The starting design is a 64-residue helical minibinder set against DNA topoisomerase IV from Bacteroidota, possibly a single domain of the protein.

Target: MKQSIKLLIATIIIGIFSSWTNKTTNECHILHKGTFKYGDSETEIIVKIKGKKHTEYHNDKKYVIESKLEWVNDCEYNMTMKKVTIPDFPYGPGDVMNVKIKRVEGKEIYYTSTVKGQSWNGKLIKIG

Starting design: GSQEIIERALRLLKEEGMTRSQLRAAVEEKAPDIDDPEEVRNIFLFVIYVAYQLGIPIPPDEAQ

Structure prediction before any mutation:
């Protein structure tokens, strides 16, 4: 019987610390395509990202926000709103939101969004 | 800073419920050191935007 316990403990410790460290920008690709929801929302708001298209569905698809999405780098994009059907929404066609991914933890994407100098830290959860 | 104003406004909105006019007044009251009225308006609009992302209702003004 080999003394593999020392090697196993070292491997576990390295794996744990690797999970603890900040992730590289490669993790940001999780947000480049797929279906997500806002993780802090009291209602289900679905976000779909494909290519240069960002679509938000509100109130069980009753309302939609469609935006043109342009990646600045792997972890940062600009959205230019194209269509907004939510009544009295504060922004509309031509308005730009910046999104910077701060960290990724499994399927949870923590980000900062900025519009006209104001920022908010939010969370998206990849669901498909 | 404006981040603290945004966080306080969202807490009030969630806990007490507010119309848009009440929210605008609350943001204006809590931003006495901000001289630029456009910045105050940008903060107000942004609070509404975040409220939509959080699923927090903002009742419409009822013609008041």
């Amino acid at each position: 019987m080999k003394q593999s316990i020392k090697l196993l403990i070292a491997t576990i410790i390295i794996g744990i610390f690797s999970s603890w460290t900040n992730k590289t920008t490669n993790e940001c690709h999780i947000l480049h395509k797929g279906t997500f929801k806002y993780g802090d929302s009291e209602t289900e708001i679905i976000v779909k990202i494909k290519g240069k298209k960002h679509t938000e569905y509100h109130n069980d698809k009753k309302y939609v926000i469609e935006s043109k999405l342009e990646w600045v780098n792997d972890c940062e994009y600009n959205m230019t709103m194209k269509k907004v059907t939510i009544p009295d929404f504060p922004y509309g066609p031509g308005d730009v939101m910046n999104v910077k991914i701060k960290r990724v933890e499994g399927k949870e994407i923590y980000y900062t969004s900025t519009v006209k100098g104001q920022s908010w830290n939010g969370k998206l959860i990849k669901i498909g | 800073g404006s981040q603290e104003i945004i966080e306080r406004a969202l807490r009030l909105l969630k806990e007490e419920g507010m119309t848009r006019s009440q929210l605008r007044a609350a943001v204006e009251e809590k931003a006495p050191d901000i001289d630029d009225p456009e910045e105050v308006r940008n903060i107000f609009l942004f609070v509404i935007y975040v409220a939509y992302q959080l699923g927090i209702p903002i009742p419409p003004d009822e013609a008041q």

Helix 3 supplies most of the interface. Its L45, I48, Y49 and Y52 cover the target's I86–Y91 loop, F46 lies against the target strand from V115 to W120, and Q53 and L54 reach the target's Y38–E42 stretch. Binder I6, L10 and V50 gather around target W120, while binder K14 forms a salt bridge with target E42.

Every structure here, and every gain, loss or tie, is computed rather than measured. Each step modifies the baseline, the best design so far, and all substitutions are in the binder.

Following F46→D, the predicted complex is far less stable. The ring of F46 lies across target V115, Q118, S119 and W120, whereas the aspartate variant cannot be placed reliably. Burying a charge there is probably costly.

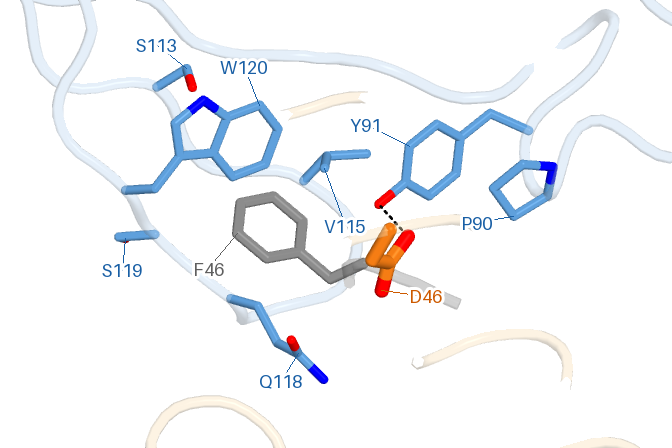
F46→D near target Y91, V115 and W120, with the old side chain gray, the new one orange and target residues blue. Dashes in these pictures mark polar contacts in a single prediction; the text goes by what most predictions agree on, which may be fewer bonds.

Binding is examined for I6→L/L45→R/F46→W/L54→I, and the predicted result is parity with the baseline. R45 still rests on target P90 and Y91. W46 gives up target V115 and W120, but I54 reaches W120 and new hydrogen bonds form elsewhere, so the changes may cancel.

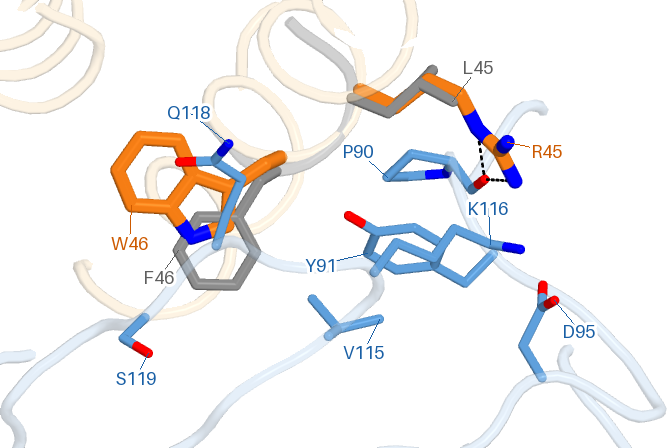
F46→W and L45→R near target P90, Y91 and Q118.

The V50→F variant is assessed next, and its predicted binding is much weaker than the baseline's. Both side chains touch target W120, so the contacts do not explain the loss. The ring may be too bulky for the space.

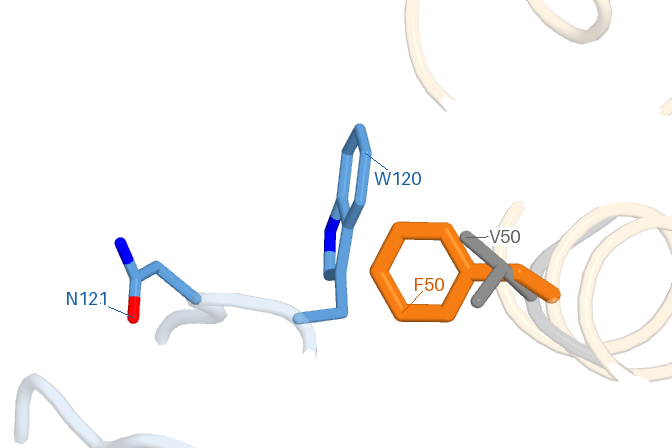
V50→F beside target W120 and N121.

With K14→R/N42→R/L45→Y/L54→K, the modelled complex is less stable. K54 gains a salt bridge to target D40, but R42 only grazes target K116, which N42 rested against. Binder I43 also leaves target Q118, and binder Q53 loses its hydrogen bond to target S41. No single substitution can be blamed.

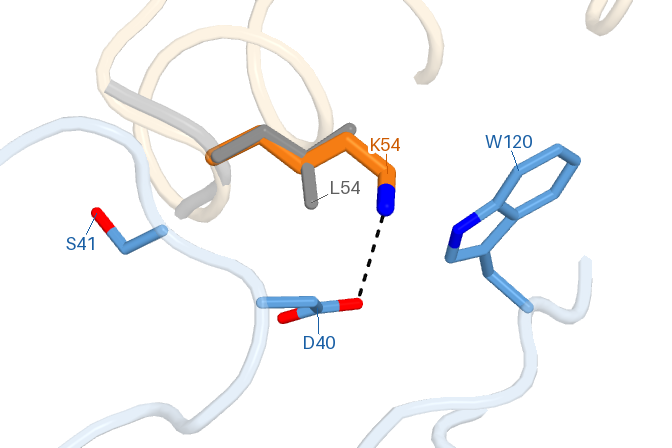
L54→K near target D40, S41 and W120.

For L12→M/I43→R/L45→Y/D61→E, the computed result is binding level with the baseline. R43 adds a hydrogen bond to target Q118 as binder S2 loses one, and Y45 keeps the leucine's partners. E61 hydrogen-bonds to target D88 through backbone but brings like charges together, perhaps offsetting the benefit.

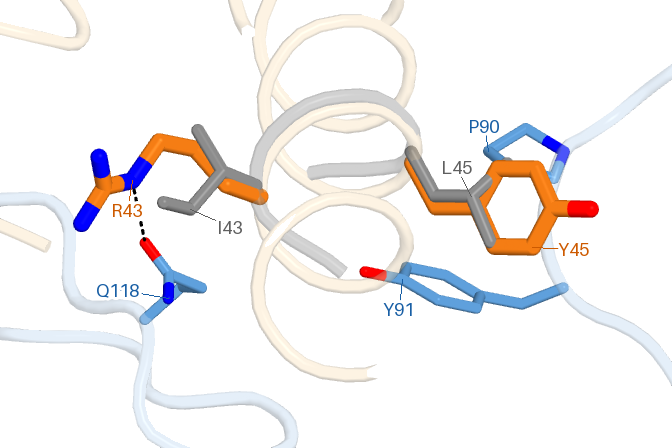
L45→Y and I43→R near target P90, Y91 and Q118.

The E39→Q variant is predicted to bind on par with the baseline. The glutamate only brushes target Q118 and the glutamine has no lasting partner, so this charge seems to matter little.

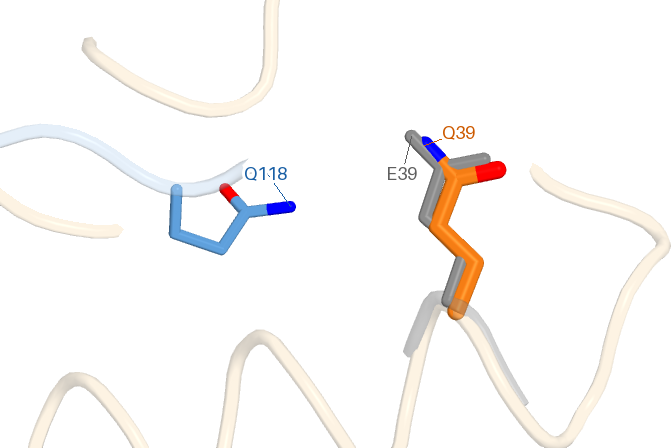
E39→Q near target Q118.

After I6→T/F46→L/Y49→I/G55→E, the predicted complex is less stable. L46 loses target V115 and the backbone hydrogen bond to target Y91, and I49 no longer reaches target M97. E55 finds target T43 and I45, but binder K14's salt bridge goes. Shorter side chains may fill the central interface less well.

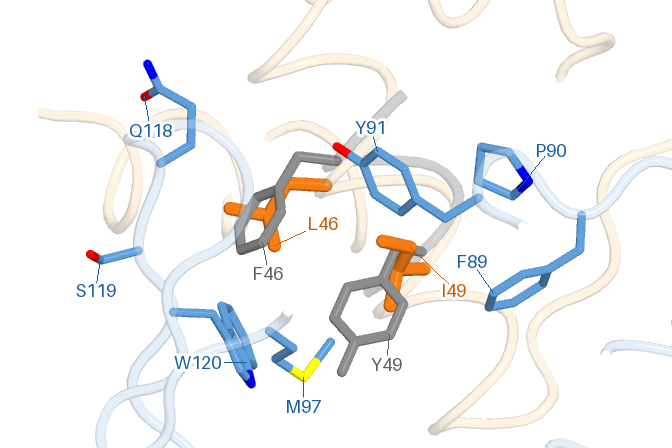
F46→L and Y49→I near target F89, Y91, M97 and W120.

Binding of I6→R/L45→E/Q53→T/L54→D comes out as a large predicted loss against the baseline. No dependable binding mode emerges. Three hydrophobic interface residues become charged, and D54 would face the target's acidic D40 and E42, a plausible source of repulsion.

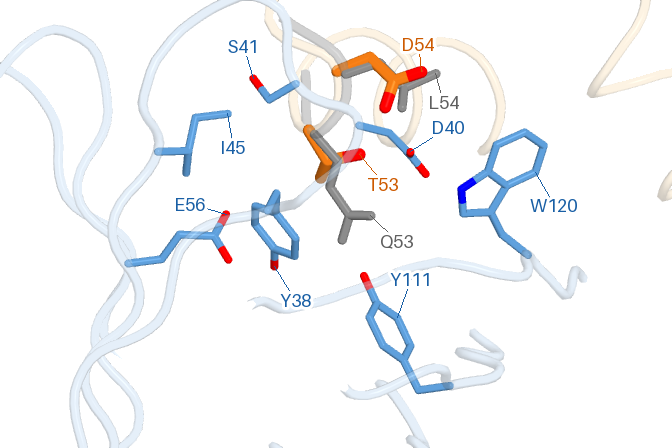
Q53→T and L54→D near target Y38, D40 and S41.

For the M18→L/P32→S/R41→E/V50→P variant, modelled binding is far weaker than the baseline's. Only position 50 is in steady contact, and P50 still meets target W120, though binder Y52 slips off target P90. Proline lacks the amide hydrogen that a helix needs and may distort helix 3.

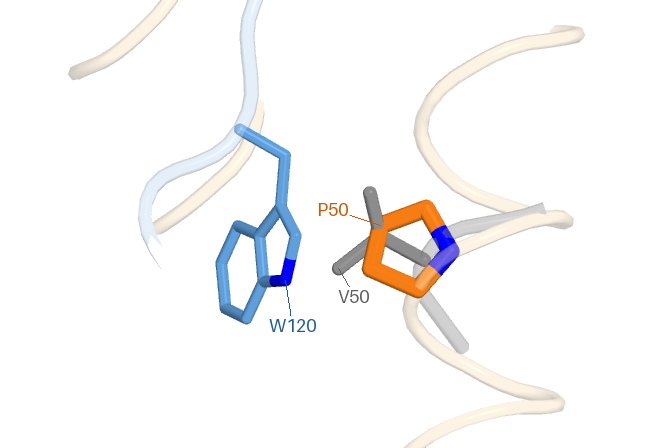
V50→P beside target W120.

Following F46→M, the predicted complex is more stable. M46 gives up target W120 but keeps target V115, Q118 and S119 and the backbone hydrogen bond to Y91. Binder E7 now rests on W120, and binder N42 hydrogen-bonds to the backbone of target K116. A flexible, unbranched hydrophobic chain may let its neighbors settle more closely. This variant becomes the baseline.

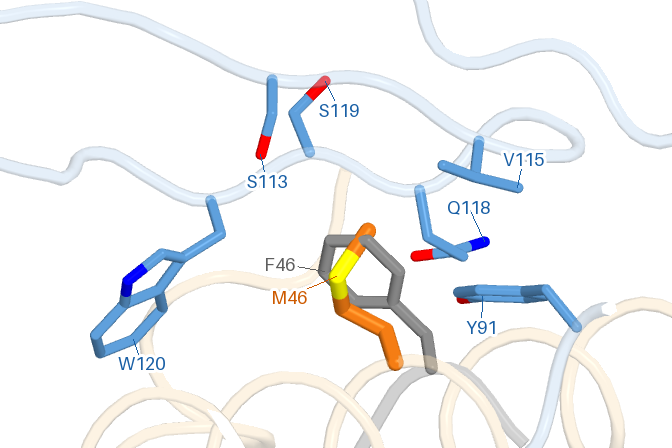
F46→M among target Y91, V115, Q118 and W120.

Binding is examined for E7→D/L10→N/I48→L/Q53→E, and the prediction is a large loss. The variant has no well-defined placement. Shorter polar residues replace E7 and L10 beside target W120, and a charge replaces Q53, which in this baseline touches target Y38 and hydrogen-bonds to target Y111. Either change could contribute.

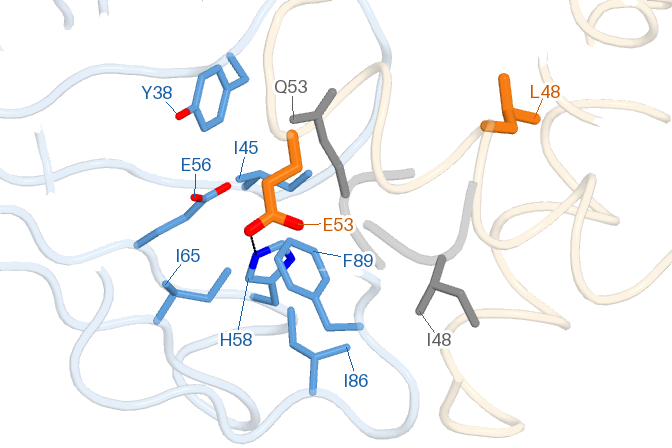
Q53→E and I48→L near target Y38, I86 and F89.

The I43→N/V50→Y/Y52→N/L54→N variant is predicted to bind much more weakly than the baseline. The binder shifts, and N52 abandons the tyrosine's hold on target I86, P87, F89 and P90. Helix 1 loses contacts with target W120 and E42, possibly displaced by the larger Y50.

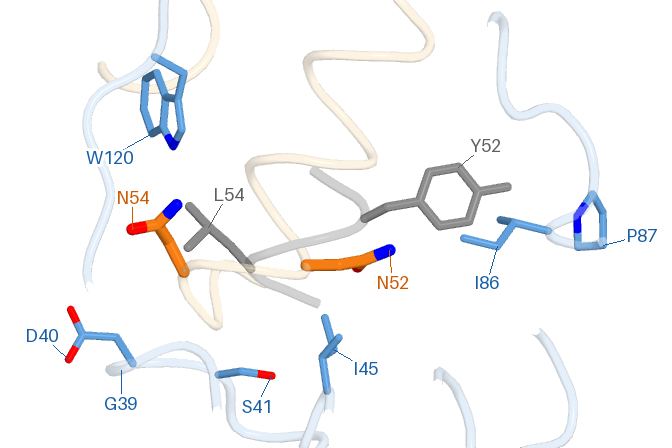
Y52→N and L54→N near target S41, I86 and P87.

With S2→A/E7→G/L45→R/Y52→S, the computed complex is far less stable. Its geometry is too uncertain to read contacts from. R45 was tolerated in an earlier combination, so suspicion falls more on the lost Y52 ring and on a glycine loosening helix 1.

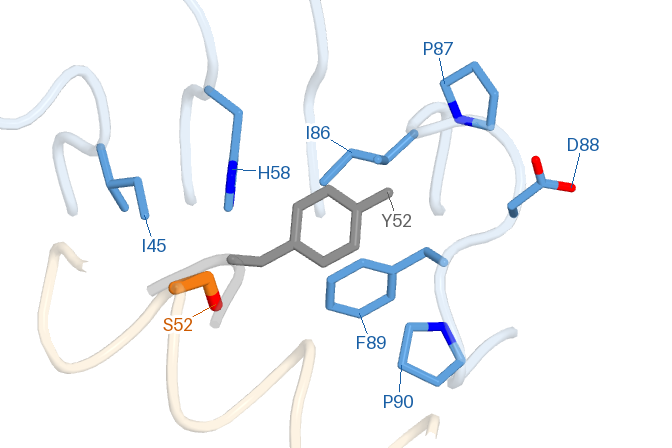
Y52→S near target I86, P87, F89 and P90.

For L54→K alone, the predicted result is parity with the baseline. The backbone hydrogen bond to target E42 survives, but the leucine's contact with target D40 goes and no salt bridge replaces it.

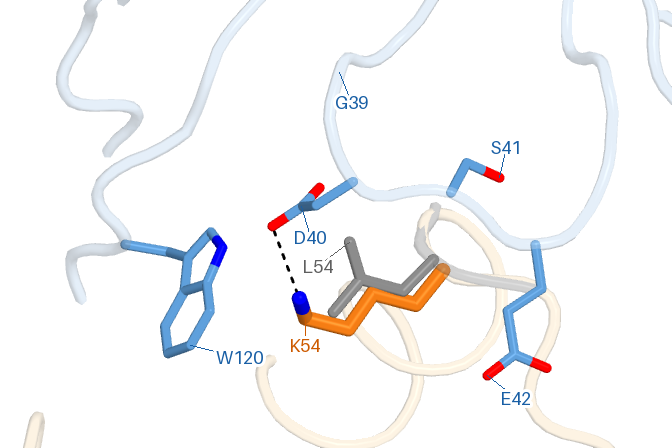
L54→K near target D40, E42 and W120.

Modelled binding of the E7→R variant is on par with the baseline's. The arginine only skims target W120, where the glutamate lay against it, suggesting that neither this contact nor the negative charge is essential.

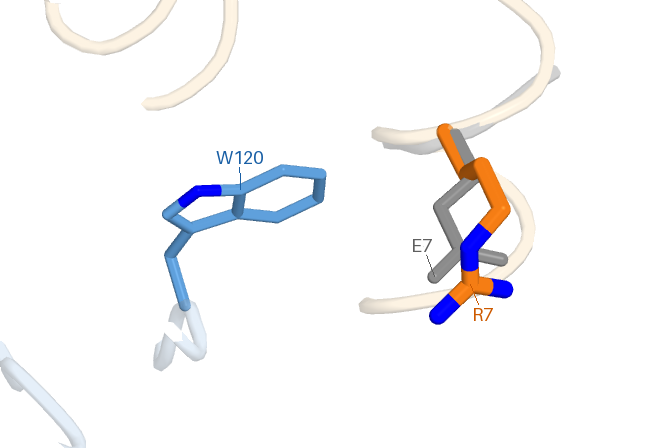
E7→R beside target W120.

After G1→H/Q3→A/Y52→K/Q53→Y, the predicted complex is much less stable. No trustworthy arrangement is found. Lysine would put a charge where Y52 covers target I86, F89 and P90, and Y53 may crowd target Y38, though neither effect is isolated.

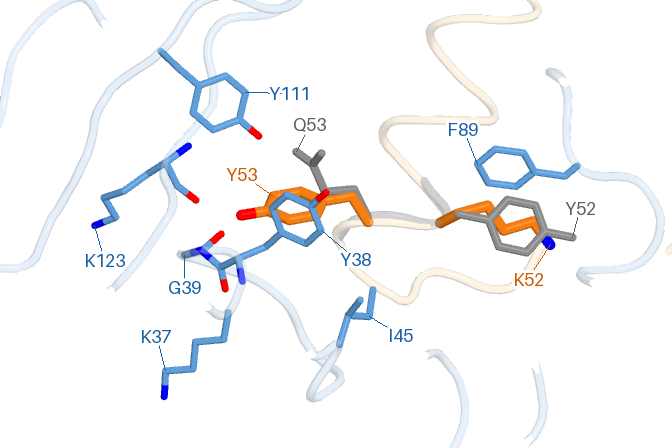
Q53→Y and Y52→K, laid onto the earlier design's pose, near target Y38, F89 and Y111.

Binding of E39→S/V50→W/Q53→V/G55→L registers a large predicted loss against the baseline. W50 reaches target Y38 and Y111 as well as W120, and L55 meets target T43 and I45. However, V53 drops the hydrogen bonds to target S41 and Y111, and binder K14 and L54 lose their polar links to target E42. The added bulk may pry this end loose.

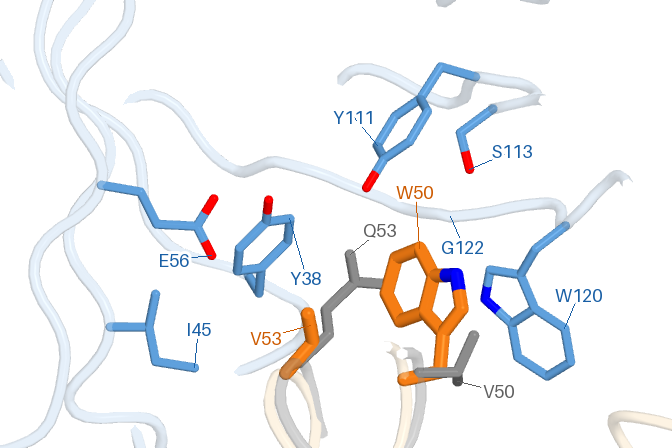
Q53→V and V50→W near target Y38, Y111 and W120.

The Q3→S/I48→M/Y52→M/Q53→L variant is expected to bind about as well as the baseline. M48 and M52 keep target P90 covered, M52 retains target F89, and L53 preserves the contacts with target Y38 and S41. Several polar links vanish, including binder K14's salt bridge, so hydrophobic coverage may matter more here.

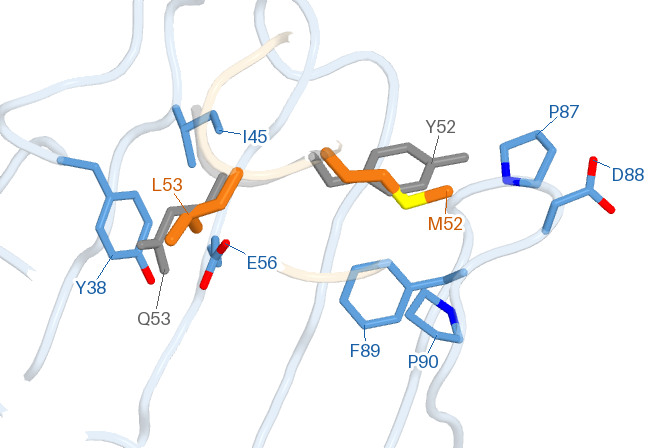
Y52→M and Q53→L near target Y38, F89 and P90.

Following L12→I/M18→L/K30→L/L54→K, the predicted complex is more stable. K54 keeps the backbone hydrogen bond to target E42, forms a salt bridge with target D40 and lies against target W120. Since L54→K alone was neutral, the other substitutions appear to contribute despite having no steady target contact, perhaps by adjusting the helical bundle. All four are carried forward.

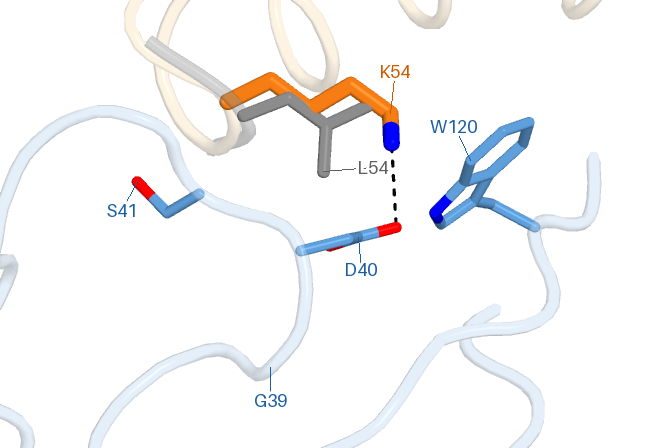
L54→K near target D40, S41 and W120.

The best design overall is this variant, L12→I/M18→L/K30→L/F46→M/L54→K. It has a confidently modelled interface and is predicted to bind far better than the starting design.

Final design: GSQEIIERALRILKEEGLTRSQLRAAVEELAPDIDDPEEVRNIFLMVIYVAYQKGIPIPPDEAQ

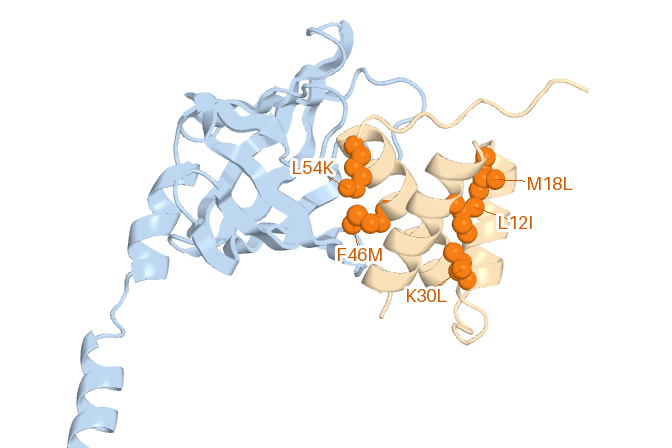
The whole final complex, with the target pale blue, the binder pale orange and side chains that differ from the start as orange spheres.

Against this target, the predictions favor an unbroken helix 3 that lays hydrophobic side chains over the target's I86–Y91 loop and V115–W120 strand. Methionine does best of the residues tried at binder position 46, and compact valine at 50, with binder I6 and L10 also covering target W120. The best design keeps its Y49 and Y52 against target F89, although methionine at 52 is tolerated in combination. Glutamine or leucine suits binder position 53 beside target Y38. Lysine at 54 can pair with target D40, but is favored only alongside changes away from the interface. Binder positions 7, 39 and 45 appear more permissive.

The clearest things to avoid are aspartate at binder position 46 and an aromatic ring at 50. Proline at 50, small polar or charged residues at 52, and acidic residues at 53 or 54 also look unfavorable, though that evidence comes only from combined substitutions.